The target is a tRNA-uridine aminocarboxypropyltransferase from Pseudobdellovibrionaceae.

Target sequence: MNQPFSRKRKTINPCPTCFLHRQRCICDSIPKLDLKTRLSLIIHAKEMKRTTNTGRLALQALTNSQMIVRGSTTERVDLSSLLDPNYETYVLFPSDDALNLEDLQPQKPVQLIVSDGNWRQASKLNTRHPELGHLPRVKIGAANTAKYHLRKEHFSEGLSTLEAIALAFRIVEGEAVGDSLLALYHKKLTATLEGRGVNLEK

Starting nanobody, numbered sequentially along the chain: QVQLVESGGGLVQPGGSLRLSCVASGFTSDYTIDNWFRQAPGKEREFVAGVYGGVGLTYYADSVKGRFTVSRDDAKNTVYLQMNSLKPEDTGVYYCKRLDLPTGRELWGQGTQVTVSS

Predicted starting complex, target first:
């Protein structure tokens, strides 16, 4: 039964794992991927409650992953796991001087640091944590944004957090892993938009 | 029923070029990943190249980087694999695969033979 007046941005009693309305829950579709590559997601404390946050969904899918919360005025963040010498550690950040992720030839398992949020939040990471400033930056290859005009706003930053993670893992772990994560991203996107009354499959 | 049809295979000498096409029918989704795989006799099917339609990113196996180019023409619902500087080790049956990302549905073509020999 369609209601003509729905309240935007409110999900009553959402799934605690995927943050969708319970009848649109996608938790049965979350893959469990046990990989050598580690994801380290850095999230600002103010972003922890956003239901549209896709980066935290990656943590549910990737068993070798962690969340590091920054921006609390009462706690210093512990970054020691990001400096683990058992990993070759890279920051996913699309700067001009970033290495192409596909060109890496790592001799150890890779750790990818991803900052959840927009580029402004990622830039604050370098300012707030200069000890990470020596870590090499990597980028996913250039996107052909002219072909996908309807998504211009997304392409000014490149990608959502889960989408970026999926494409990076497609490069470092192979197509099956990346395609699983991309499918998860698109299931989340589709379920979110259908909850708002938008049909993407036309 | 086959919804993906590959074409453009054939016999070519080393150093030559071929362009494979994969025509899709019955698809209405704009969010797909299109991959090319190949399989030599007695070997497992291996990834060759792919394109993510969401942002147009392309991916290549190390063995084909710099020689092969994958592309997509949405108006024709067709995926291409341009293969240059072909080597005997590129010989095999080439398959296109389309993953519809919102549903997780996979479709495979029947394959097209590529033979590189002197």
């Amino acid at each position: 039964m369609n209601q003509p007046f729905s309240r935007k941005r409110k999900t009553i009693n959402p799934c605690p794992t995927c943050f969708l309305h319970r009848q649109r829950c996608i938790c049965d579709s979350i893959p469990k991927l046990d990989l050598k590559t580690r994801l380290s997601l850095i999230i600002h404390a103010k972003e922890m409650k956003r239901t549209t946050n896709t980066g935290r969904l990656a943590l549910q899918a990737l068993t070798n992953s962690q969340m590091i919360v920054r921006g609390s005025t009462t706690e210093r963040v512990d970054l020691s796991s990001l400096l683990d010498p058992n990993y070759e550690t890279y920051v996913l950040f699309p700067s001009d001087d970033a290495l192409n992720l596909e060109d890496l030839q790592p001799q150890k398992p890779v750790q990818l640091i991803v900052s959840d949020g927009n580029w402004r939040q990622a830039s604050k990471l370098n300012t707030r944590h200069p000890e990470l400033g020596h870590l090499p930056r990597v980028k996913i290859g250039a996107a052909n944004t002219a072909k996908y005009h309807l998504r211009k706003e997304h392409f000014s930053e490149g990608l959502s957090t889960l989408e970026a993670i999926a494409l990076a893992f497609r490069i470092v772990e192979g197509e099956a892993v990346g395609d699983s994560l991309l499918a998860l991203y698109h299931k989340k996107l589709t379920a979110t938009l259908e909850g708002r009354g938008v049909n993407l499959e036309k | 029923q086959v919804q993906l049809v590959e074409s453009g295979g054939g016999l070519v000498q080393p150093g030559g070029s071929l362009r494979l096409s994969c025509v899709a029918s019955g698809f209405t989704s704009d969010y797909t990943i299109d991959n090319w795989f190949r399989q030599a006799p007695g070997k497992e099917r291996e990834f060759v190249a792919g394109v993510y339609g969401g942002v147009g990113l392309t991916y290549y196996a190390d063995s084909v980087k710099g020689r092969f180019t994958v592309s997509r023409d949405d108006a024709k619902n067709t995926v291409y694999l341009q293969m240059n500087s072909l080597k005997p080790e590129d010989t095999g049956v080439y398959y296109c695969k389309r993953l519809d990302l919102p549903t997780g549905r996979e479709l495979w073509g029947q394959g097209t033979q590529v033979t590189v020999s002197s």

Nobody has measured binding here: every structure and outcome is a computed prediction.

## Variant 1: L57F

Q: Could you tell me whether L57F improves the nanobody's predicted affinity?

A: Yes, predicted affinity improves. In CDR2, L57 rests against the target's I140, G141 and L167. F57 loses G141 but keeps the hydrophobic pair, which a broad ring probably covers better. This variant becomes the parent, the design that further replacements build on.

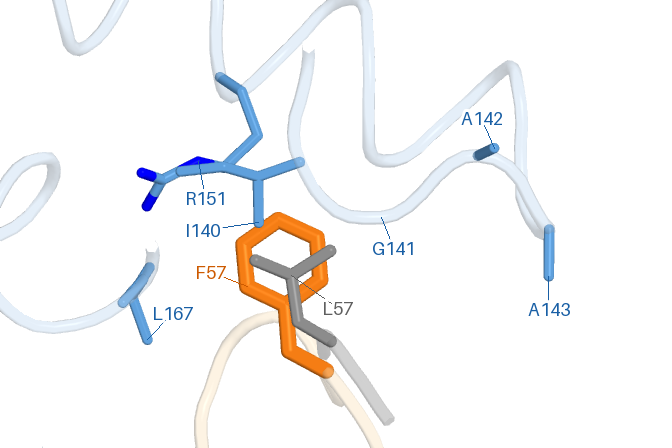
L57F near target I140 and L167, with the old side chain gray, the new one orange and target residues blue. Each close-up shows one of several predicted models, with close polar atoms joined by dashes; the text follows the consensus of the predictions, so the two can differ.

## Variant 2: Y59Q

Q: Would the Y59Q variant be expected to bind less well than the parent?

A: Yes, far less well. The CDR2 ring of Y59 lies against the target's R170 and I171, and with glutamine no convincing complex forms. In this parent, the ring's packing seems hard to spare.

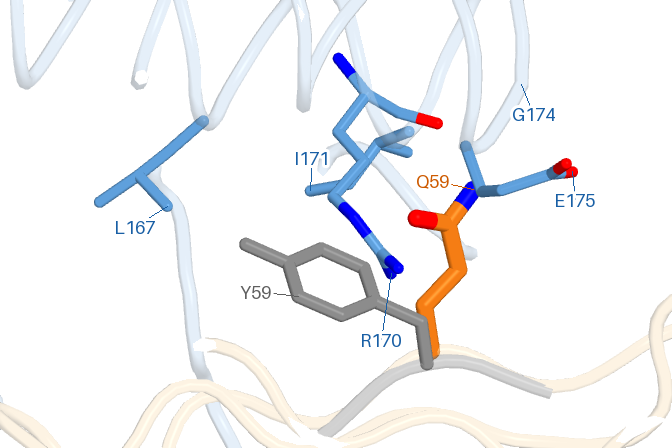
Y59Q overlaid on the parent's pose, near target R170 and I171.

## Variant 3: Y52M

Q: Is predicted binding gained or reduced with Y52M?

A: Sharply reduced. Y52, in CDR2, hydrogen-bonds to the target's E163 and H186 while nestling against E163, L167 and L182. Methionine offers neither ring nor hydroxyl, which may be why its placement is uncertain.

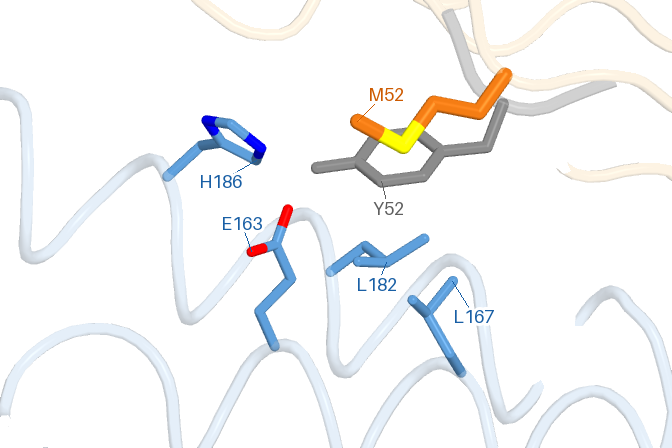
Y52M overlaid on the parent's pose, among target E163, L167, L182 and H186.

## Variant 4: S29L and Y59Q

Q: Is the variant with S29L and Y59Q predicted to be the better binder?

A: Yes, predicted better. The pose shifts: Q59 trades tyrosine's packing on the target's I171 for hydrogen bonds to the backbone and side chain of R170, while the nanobody's F57 picks up I171. Position 29, in CDR1, makes no lasting contact as serine or leucine, so contacts don't explain why Y59Q now fares so differently. Both replacements enter the parent.

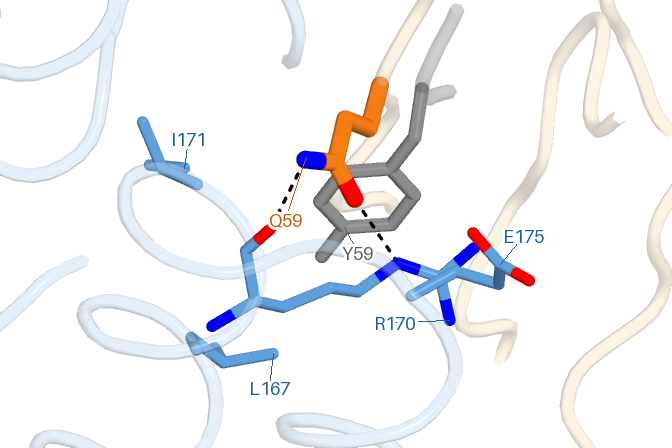
Y59Q near target L167, R170 and I171.

## Variant 5: Q59Y

Q: May I ask whether Q59Y is bad news for predicted binding?

A: Yes, very bad news. The restored tyrosine touches the target's L167, R170 and I171 but gives up glutamine's hydrogen bonds to R170. With L29 present, those bonds appear to be worth more than the packing.

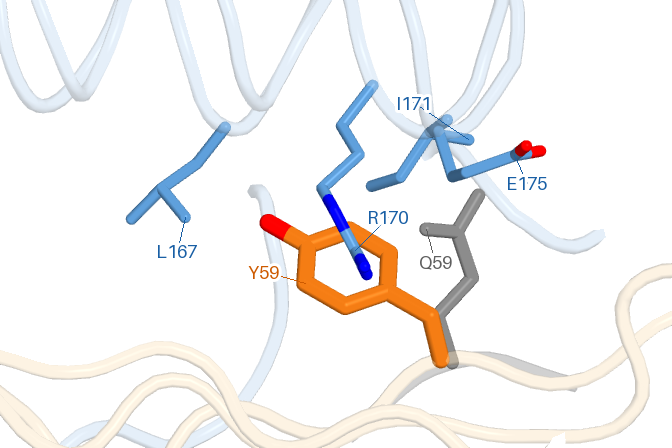
Q59Y beside target L167, R170 and I171.

## Variant 6: F57V and T58Y

Q: Do F57V and T58Y together improve predicted affinity?

A: No, it drops steeply, and no reliable pose emerges. In the parent's CDR2, F57 covers the target's I140, L167 and I171, and T58 makes a backbone hydrogen bond with target N144. Valine may be too short or tyrosine too bulky; this variant can't separate the two.

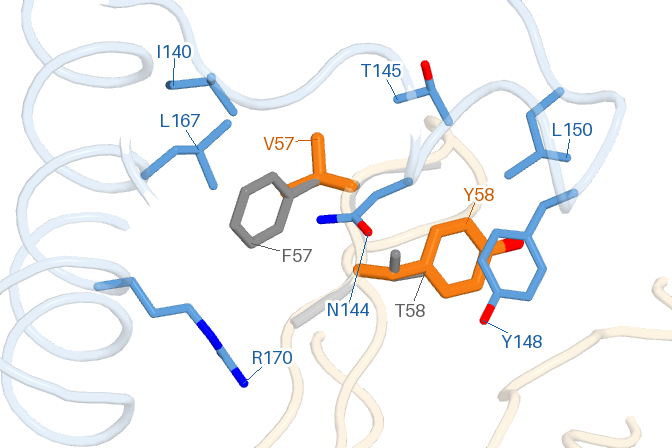
F57V and T58Y overlaid on the parent's pose, near target I140, N144 and L167.

## Variant 7: L101I

Q: Would the L101I variant bind less well in the model?

A: Yes, much less well. L101, in CDR3, sits against L182, A183 and H186 on a target helix. Isoleucine is just as greasy but branches nearer the backbone, and it yields no trustworthy complex, suggesting that shape matters here.

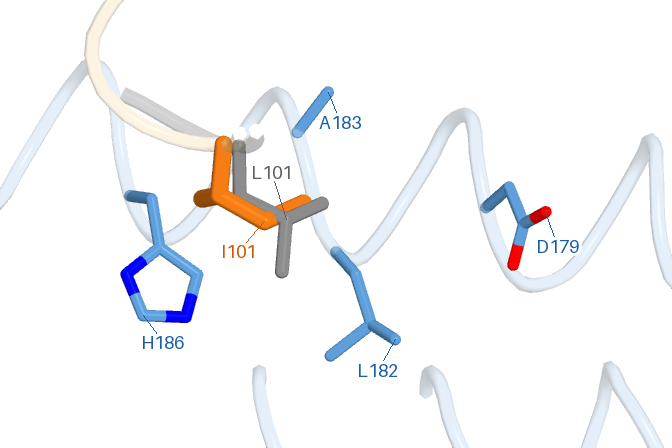
L101I overlaid on the parent's pose, beside target L182, A183 and H186.

## Variant 8: Y52F and Q59Y

Q: Is modelled binding gained or reduced with Y52F and Q59Y?

A: Greatly reduced, with the pose left in doubt. Y52F removes the hydroxyl that bonds to the target's E163 and H186, and Q59Y removes the amide that bonds to its R170. Q59Y is costly alone, so we learn little about Y52F.

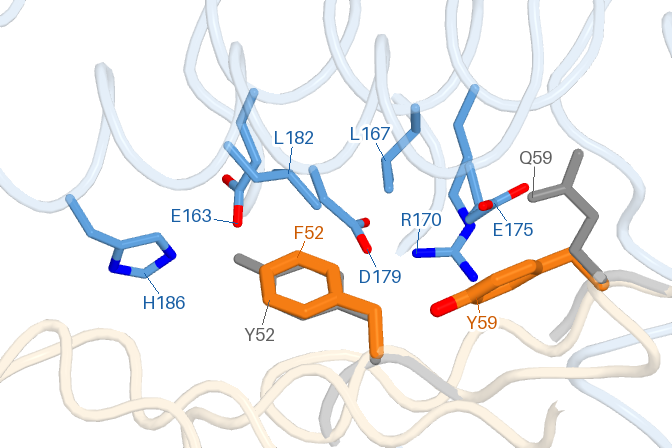
Y52F and Q59Y overlaid on the parent's pose, near target E163, R170 and H186.

## Variant 9: G50K and L101G

Q: Is the variant with G50K and L101G predicted to be the better binder?

A: No, predicted far worse, with no settled pose. G50, in CDR2, only grazes the target's R170, so lysine would bring bulk and positive charge close to an arginine. L101G strips away the side chain that meets target L182, A183 and H186. Either could be responsible.

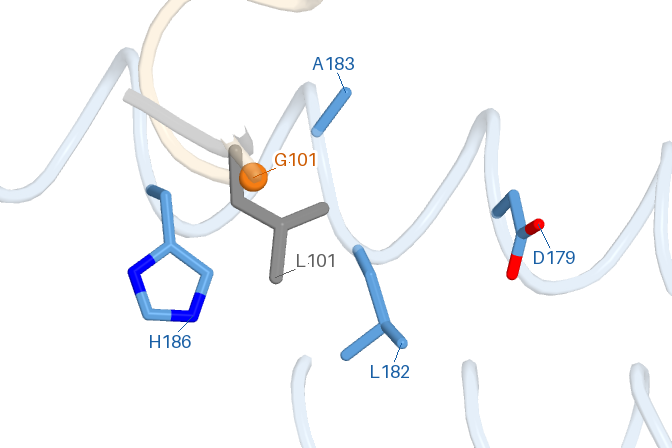
L101G overlaid on the parent's pose, near target L182, A183 and H186.

## Variant 10: N35Y

Q: Is N35Y bad news for predicted binding?

A: Yes, seriously so. The small amide of N35, in CDR1, hydrogen-bonds to the target's R170 and D179. Tyrosine is probably too large to bridge these opposite charges, and the model can't dock the variant convincingly.

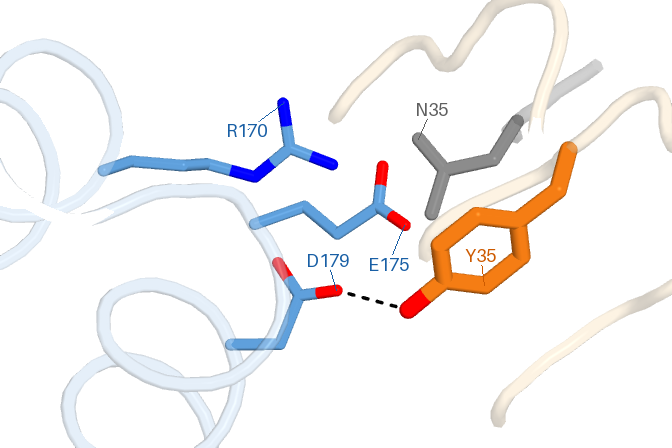
N35Y near target R170, E175 and D179.

## Variant 11: G50A

Q: Could you tell me whether G50A improves computed affinity?

A: No, it falls a long way, and the complex becomes uncertain. Glycine's faint contact with the target's R170 hardly explains this. Perhaps even a methyl group crowds the site, or the nanobody's backbone needs glycine's flexibility.

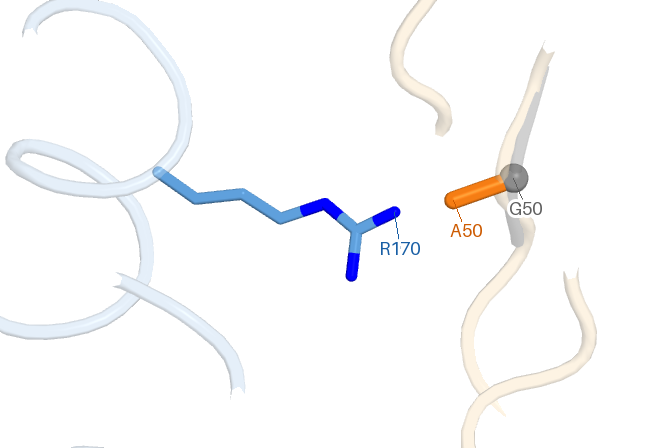
G50A overlaid on the parent's pose, beside target R170.

## Variant 12: Y31M and Y52F

Q: Would the variant with Y31M and Y52F be expected to bind less well?

A: Yes, far less well, with no dependable pose. Both tyrosines meet the target's H186: Y31 leans on it from CDR1, and Y52 hydrogen-bonds to it and to target E163. Losing the first one's ring or the second one's hydroxyl could account for the result.

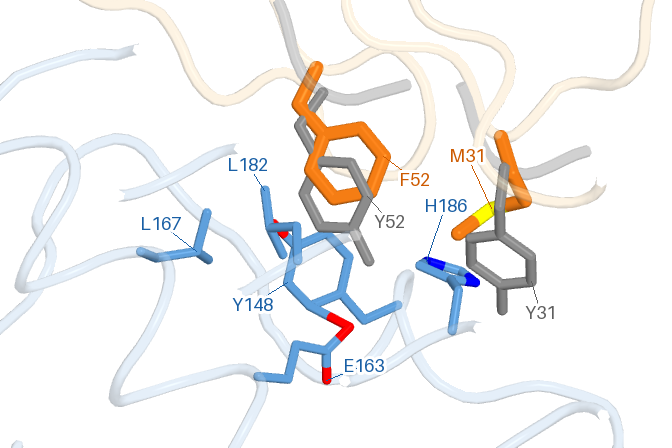
Y31M and Y52F near target E163, L182 and H186.

## Variant 13: Q59Y and L101F

Q: Is predicted binding gained or reduced with Q59Y and L101F?

A: Heavily reduced, and the placement is unreliable. Q59's hydrogen bonds to the target's R170 go again, while a larger ring replaces leucine beside target L182, A183 and H186. Q59Y could explain the drop alone, leaving the effect of L101F unknown.

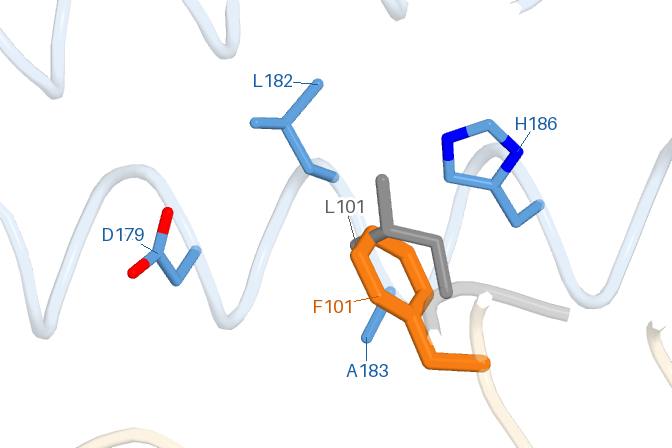
L101F beside target L182, A183 and H186.

## Variant 14: F57Y

Q: Is the F57Y variant predicted to be the better binder?

A: No, predicted comparable. Tyrosine keeps the ring's contacts with the target's I140, L167 and I171, adds A142, and hydrogen-bonds to E102. That bond may only repay the cost of pulling polar groups out of water. The parent keeps F57.

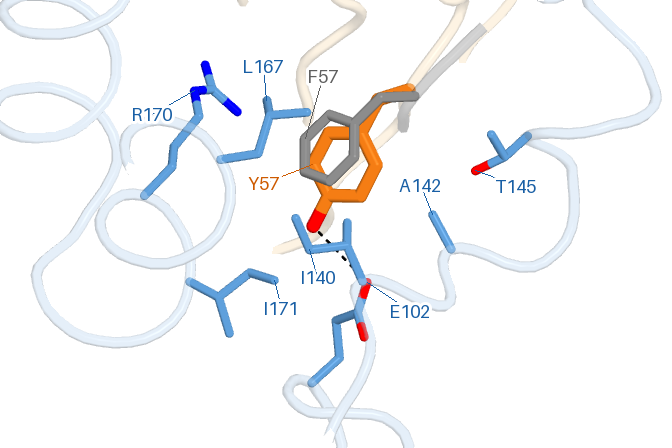
F57Y among target E102, I140, A142, L167 and I171.

## Variant 15: F57L

Q: May I ask whether F57L is bad news for modelled binding?

A: Yes, very bad news. Restoring leucine takes the ring off the target's I140, L167 and I171, and no credible pose remains. Since tyrosine is tolerated, this patch seems to favor an aromatic side chain.

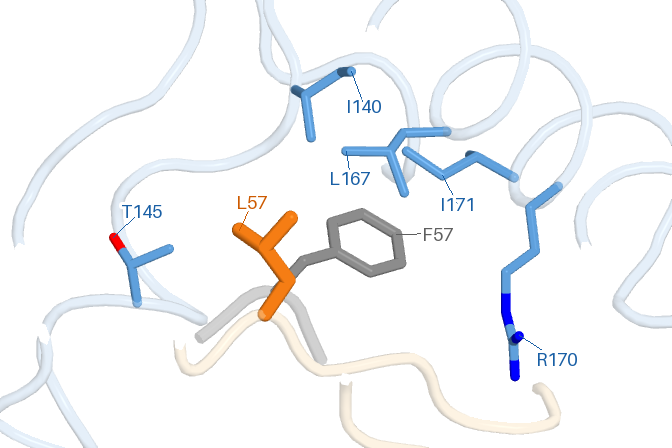
F57L overlaid on the parent's pose, near target I140, L167 and I171.

## Variant 16: I33V

Q: Does I33V improve predicted affinity?

A: Yes, it improves. In CDR1, I33 touches the target's R170, D179 and L182, whereas the smaller valine retains only D179. Lost contacts don't explain a gain, though trimming a methyl group may let neighboring residues settle closer. V33 is kept.

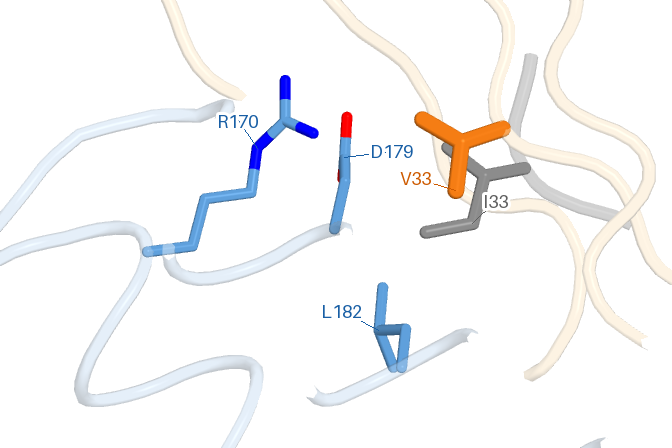
I33V near target R170, D179 and L182.

## What this target wants

The best design carries S29L, I33V, L57F and Y59Q. It is predicted to bind far better than the starting nanobody, with a confidently modelled interface.

Final sequence: QVQLVESGGGLVQPGGSLRLSCVASGFTLDYTVDNWFRQAPGKEREFVAGVYGGVGFTQYADSVKGRFTVSRDDAKNTVYLQMNSLKPEDTGVYYCKRLDLPTGRELWGQGTQVTVSS

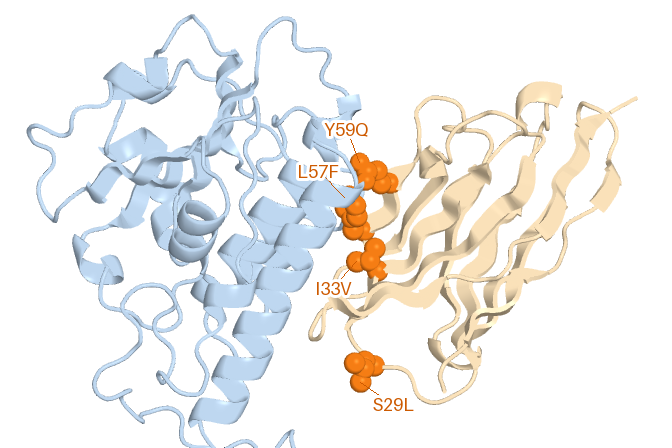
The final complex, with the target pale blue, the nanobody pale orange and side chains that differ from the start as orange spheres.

The predictions favor an aromatic ring at nanobody position 57, over the target's I140, L167 and I171. Around target R170 and D179, they favor compact side chains: N35 and Q59 for hydrogen bonds, V33 for packing, and glycine at 50. Q59 is favored only alongside L29.

On the neighboring surface, they favor Y52, bonding to target E163 and H186, and L101, fitted against target L182, A183 and H186. The nanobody's Y31 also rests on H186, and its framework F37 and F47 meet target E175, though none of these three is tested alone.

The predictions argue against shrinking position 57, enlarging 35 or 50, putting methionine at 52, or exchanging L101 even for its isomer, isoleucine.